The target is a sigma-70 family RNA polymerase sigma factor from Prevotellamassilia, or possibly one domain of it: MTHAEFEHTIPHLRPLMVRVGLDFFGNAEDAEDVAQDSLIRLWTYCEKLNAQRNLEALAVMVAKNVCVERYHKLGQIPTSPLEESLAPCTTEADAPLLAQEAMQRINHAMRQLSPREQSLFKARHIDDKSVDEIAAEAHLPKPSVKSMISMAKAKLKRLIDNEK

The starting design is a minibinder of 74 residues: SLEKLEKFMKDSVETYGNFAKKLTNFDEYDYFIAIQLYGLLQKLINGPASEAIKEAARELAEEVEEMIEDYENQ

The site is mostly helical. Along its middle, the target offers the nonpolar side chains of Ala57, Leu58, Met61 and Val68, interspersed with Lys64, Asn65 and Glu69. Toward one end lie target Val20, Phe24, Tyr71 and a loop carrying Ile77; toward the other lie Tyr45, Lys48 and a loop carrying Arg53. The binder covers this surface mainly with its first two helices. All structures and outcomes here are computed rather than measured, so every statement about binding is a prediction. Each design adds one mutation to the parent, meaning the best design so far, and is compared with it.

S12E, in the binder's first helix, gives a large predicted loss. Ser12 only grazes target Lys64 in the parent, and with glutamate there the binder cannot be placed reliably. An acid beside a lysine suggests a salt bridge, but glutamate is also longer than serine and costly to remove from water, so it may simply not fit.

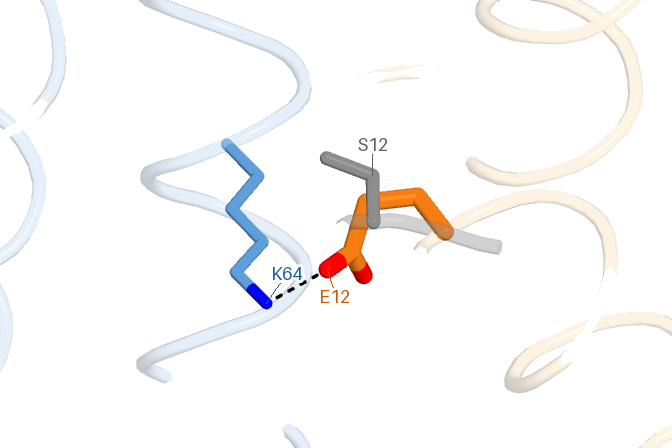
S12E beside target Lys64, with the old side chain in gray, the new one in orange and the target residue in blue. Throughout, dashed lines are the polar contacts of just the one model drawn; the discussion ignores those that don't recur across predictions.

F8H, in the same helix, is predicted to diminish binding sharply. Binder Phe8 nestles among target Val20, Phe24, Lys64 and Cys67, whereas the histidine design yields no dependable model of the complex. Histidine keeps a flat ring but is smaller and more polar, probably a poor match for this largely greasy patch.

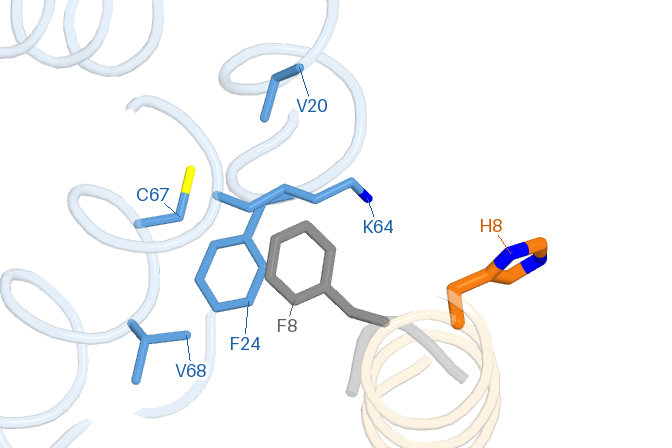
F8H laid onto the parent's pose, with target Val20, Phe24, Lys64, Cys67 and Val68.

With S1V, at the binder's amino terminus, predicted affinity is lower. Ser1 makes only glancing contact with target Ile77 and Pro78, and the position of the valine design on the target is uncertain. Such faint contacts do not explain the loss.

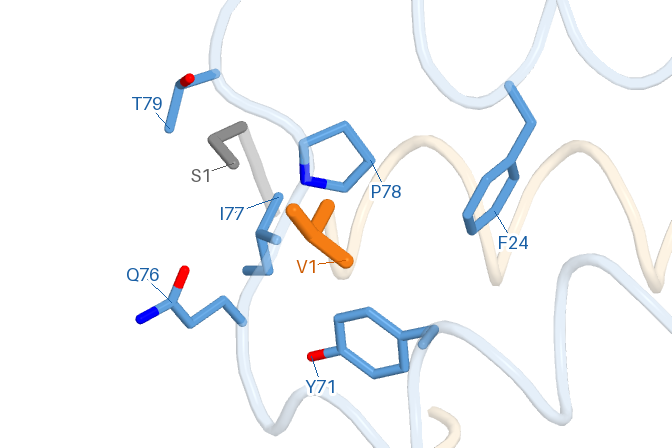
S1V superposed on the parent's pose, with target Phe24, Tyr71 and the stretch from Gln76 to Thr79.

F8M is predicted to be damaging. Methionine replaces the ring that meets target Val20, Phe24, Lys64 and Cys67 with a flexible nonpolar chain, and no trustworthy bound arrangement emerges. The loss is smaller than with histidine. Together, the two mutations suggest that this position needs both nonpolar character and the breadth and rigidity of a phenyl ring.

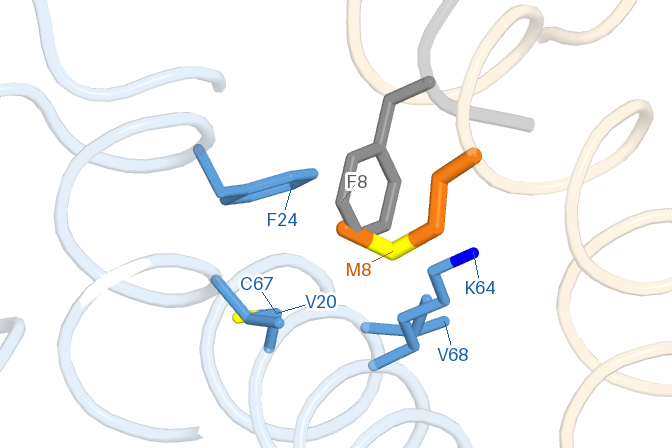
F8M among target Val20, Phe24, Lys64, Cys67 and Val68.

Q36H, in the binder's second helix, brings a predicted loss. Gln36 lightly brushes target Tyr45, and the histidine design is too uncertainly placed for its contacts to be read. A rigid ring may be harder to accommodate than a flexible amide, though the contacts leave the cause open.

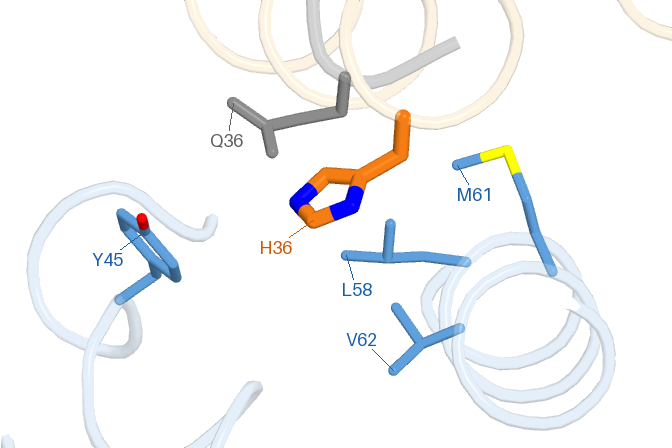
Q36H with target Tyr45, Leu58, Met61 and Val62.

L2H, at the beginning of the first helix, is predicted to boost binding, and this design becomes the parent. Binder Leu2 rests against target Ile77, while His2 hardly reaches it in this model, so added packing does not account for the gain. One possibility is that a polar side chain better suits a partly exposed position at the rim.

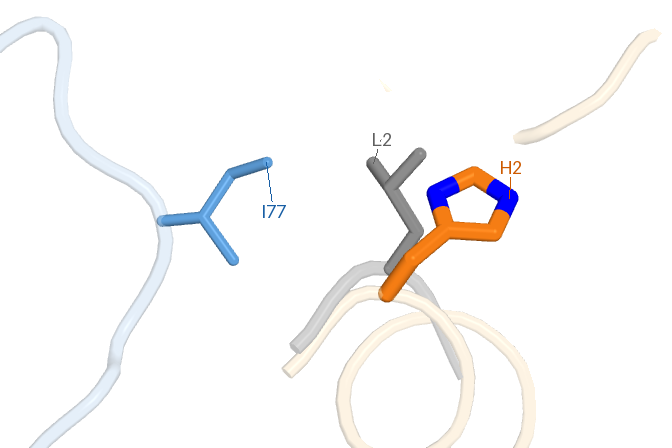
L2H next to target Ile77.

With K43F, in the second helix, the modelled interface deteriorates badly. Binder Lys43 lies against target Asn65 and Glu69 and forms a salt bridge with the latter, although it also sits near the positive charge of target Arg41. Phenylalanine removes attraction and repulsion alike, and leaves no reliably docked complex. The salt bridge probably matters more than the repulsion, and a hydrophobic ring has little to offer these polar neighbours.

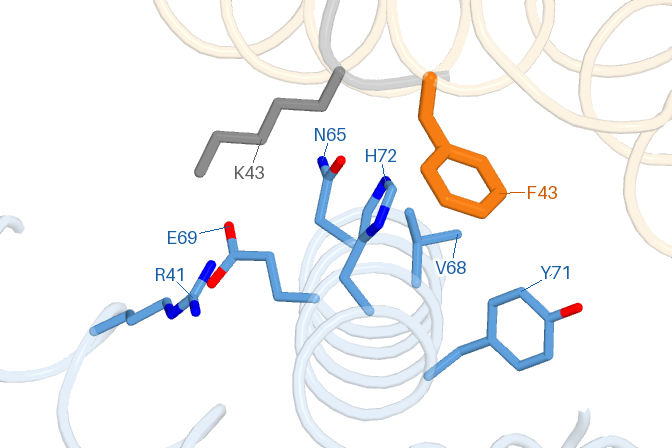
K43F with nearby target residues, including Arg41, Asn65 and Glu69.

L40A, also in the second helix, gives a predicted gain and joins L2H in the parent. Binder Leu40 contacts target Met61 and Asn65; Ala40 keeps only the contact with Met61. Leucine may crowd the polar Asn65, whereas alanine, which also favors helix formation, may let the surfaces settle together. A side chain that touches less of the target can still give the better design.

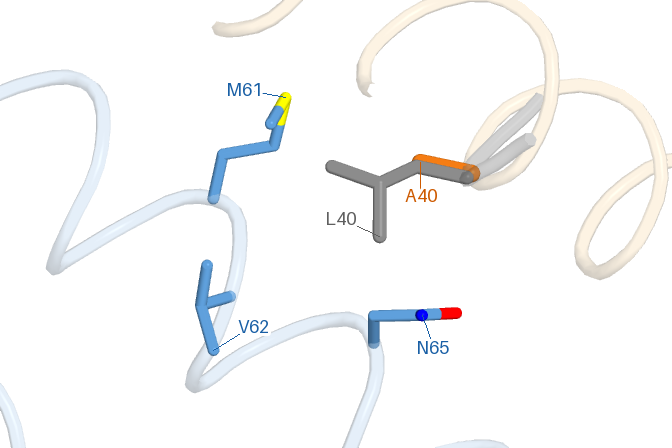
L40A facing target Met61, Val62 and Asn65.

F32W, earlier in that helix, is predicted to be tolerated but brings no clear gain, so the parent keeps phenylalanine. Binder Phe32 leans on target Tyr45 and Lys48. Trp32 retains both and extends to Leu49 and Leu58, while binder Phe8 picks up target Asp23. There seems to be room for a larger aromatic ring, but the extra contacts do not raise predicted affinity.

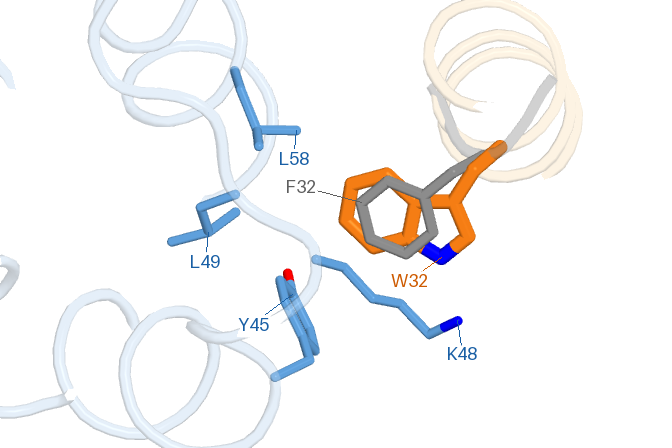
F32W with target Tyr45, Lys48, Leu49 and Leu58.

N25W, in the loop between the binder's first two helices, lowers predicted affinity. Asn25 skims target Arg53, but Trp25 finds no lasting partner on the target. A new contact between binder Gln36 and target Met61 does not compensate. The mutation may leave a large hydrophobic group exposed while removing a residue well suited to turns.

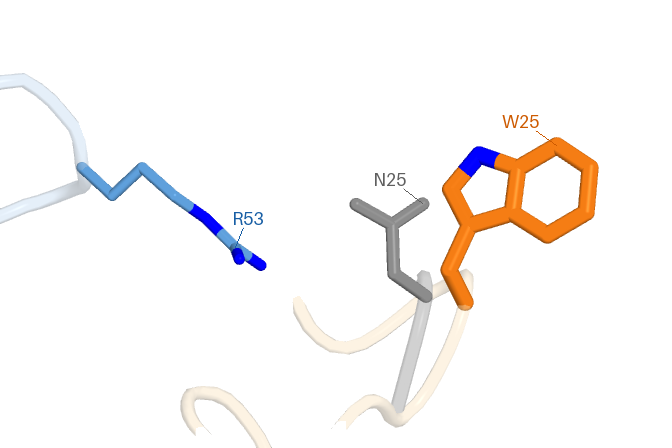
N25W near target Arg53.

Y16M, in the first helix, is predicted to be very damaging. Binder Tyr16 spans target Met61 and Lys64, while Met16 reaches only Met61. The effects spread: binder Ser12 loses the hydrogen bond it makes to Lys64 in this parent, and binder Phe19 and Lys43 part from target Met61 and Asn65, respectively. New contacts appear, including a hydrogen bond from binder Thr15 to Lys64, without rescuing the design. The broad tyrosine ring plausibly holds the middle of the interface in register.

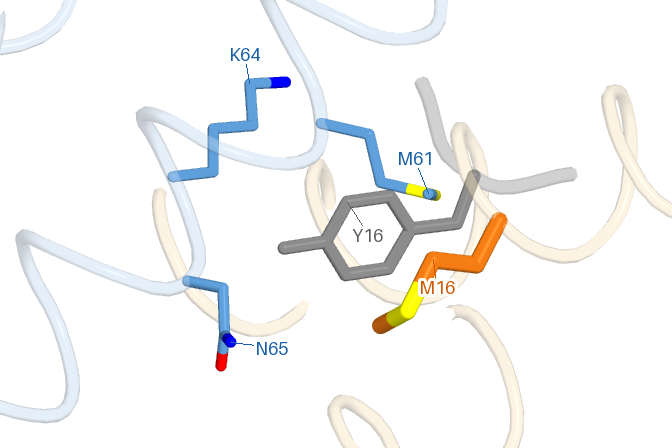
Y16M against target Met61, Lys64 and Asn65.

T15R, one residue earlier, leaves predicted affinity about the same and is not carried forward. Binder Thr15 touches target Lys64; Arg15 gives up that packing and puts a positive charge near the lysine, while binder Phe8 gains a contact with target Asp23. Like charges would be expected to cost something, but the long arginine may be able to turn its tip toward water.

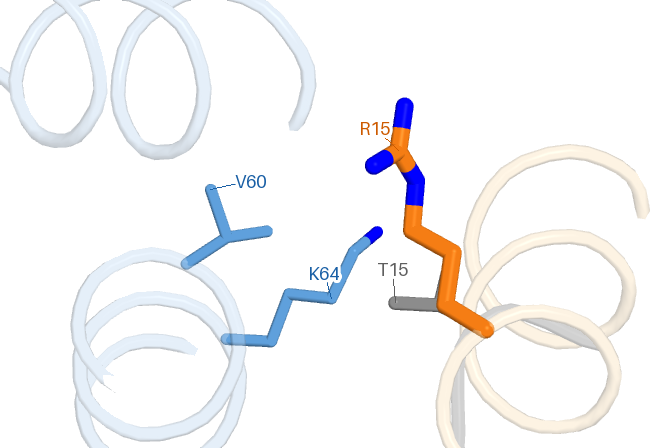
T15R beside target Val60 and Lys64.

L5W, early in the first helix, produces a large predicted loss. In the parent, Leu5 sits against target Phe24 and Ile77. Trp5 keeps Phe24 but trades Ile77 for Tyr71, and binder Lys43 loses its contact with target Asn65. Although aromatic neighbours look inviting for tryptophan, its bulk probably shifts the binder enough to disturb packing elsewhere.

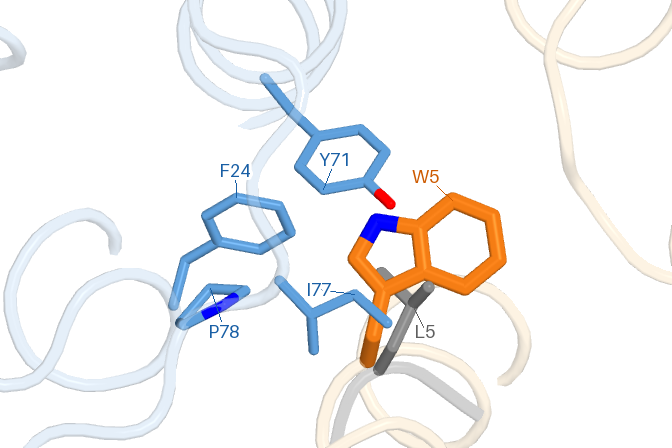
L5W among target Phe24, Tyr71, Ile77 and Pro78.

With F19L, farther along the first helix, the modelled interface improves, and the parent now carries L2H, L40A and F19L. Binder Phe19 contacts target Asn54, Ala57, Leu58 and Met61. Leu19 keeps all but Leu58, and binder Tyr29 gains a hydrogen bond to the backbone of target Asn50. The smaller side chain remains hydrophobic and may allow this end of the binder to sit more snugly against the target's loop.

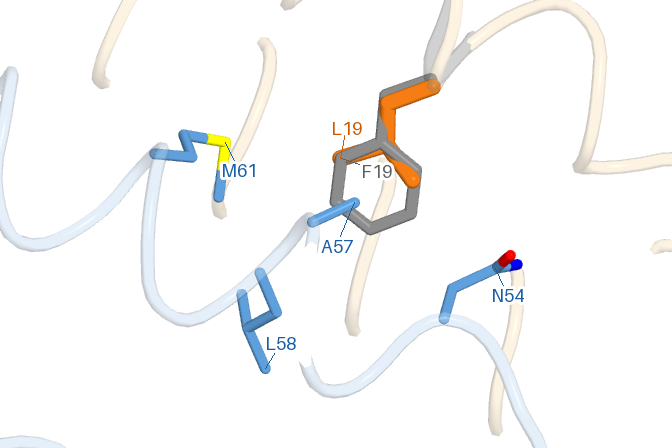
F19L with target Asn54, Ala57, Leu58 and Met61.

G47S, in the loop after the second helix, is predicted to be neutral, and the parent stays as it is. Binder Gly47 has a marginal contact with target His72, and Ser47 an equally marginal one with Val68. Binder Ala40 gains target Asn65, while binder Ser12 and Ile33 lose their packing against Lys64 and Leu58, respectively. These small shifts may roughly cancel.

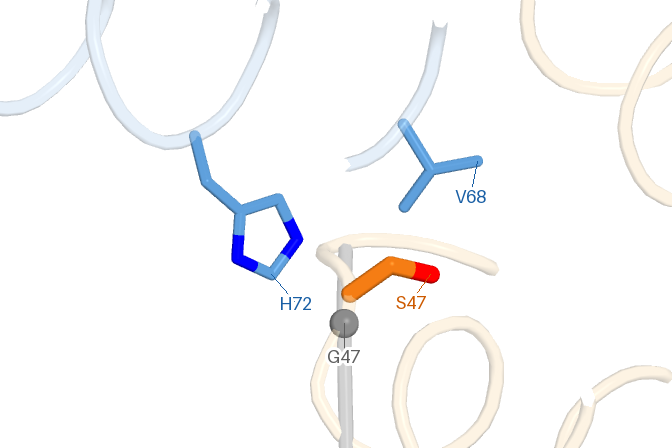
G47S near target Val68 and His72.

H2T makes no appreciable difference to predicted binding, so histidine is retained. In this parent His2 does lie against target Ile77, whereas Thr2 has no consistent contact with the target. Since histidine outperforms leucine and threonine roughly matches histidine, polarity may count for more here than touching Ile77.

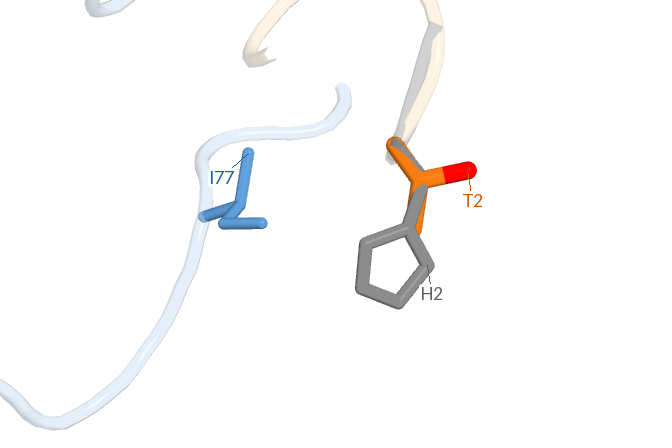
H2T next to target Ile77.

The best design overall combines L2H, F19L and L40A: SHEKLEKFMKDSVETYGNLAKKLTNFDEYDYFIAIQLYGALQKLINGPASEAIKEAARELAEEVEEMIEDYENQ

Its predicted binding is far better than that of the starting design, and its interface is modelled with confidence.

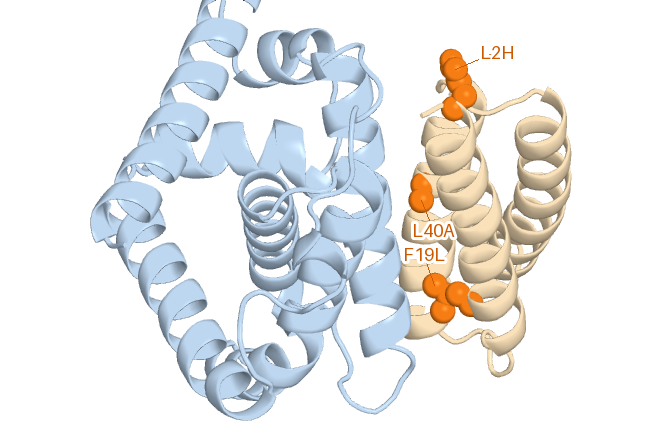
The whole final complex, with the target in pale blue, the binder in pale orange and the side chains that differ from the start as orange spheres.

Against this target, the predictions favor a first helix with closely fitted hydrophobic side chains. Binder Phe8 supplies a nonpolar ring for the patch around target Val20 and Phe24, and binder Tyr16 a broad ring across target Met61 and Lys64. Leucine does better than the larger aromatic tried at each of binder positions 5 and 19. Small residues are favored at position 12, where serine hydrogen-bonds to target Lys64, and at position 40, where alanine meets target Met61.

Around this core, the predictions favor keeping binder Lys43 paired with target Glu69. In the best model, binder Asp27 and Asp30 also form salt bridges with target Arg53, binder Tyr29 hydrogen-bonds to the backbone of target Asn50 and Arg53, and binder Ile33 and Leu37 cover target Leu58 and Met61, although no mutation tests these residues. There is more freedom at binder position 2, where either polar residue tried serves, at position 32, which accepts phenylalanine or tryptophan, and at positions 15 and 47.

The changes to avoid, on these predictions, are giving up the rings of binder Phe8 or Tyr16, putting a long acidic side chain at position 12, exchanging the charge at position 43 for a hydrophobic ring, and adding tryptophan at position 5 or 25. Valine at position 1 and histidine at position 36 are also disfavored. Overall, the modelled interface rewards side chains that fit the available space more than those that merely touch more of the target.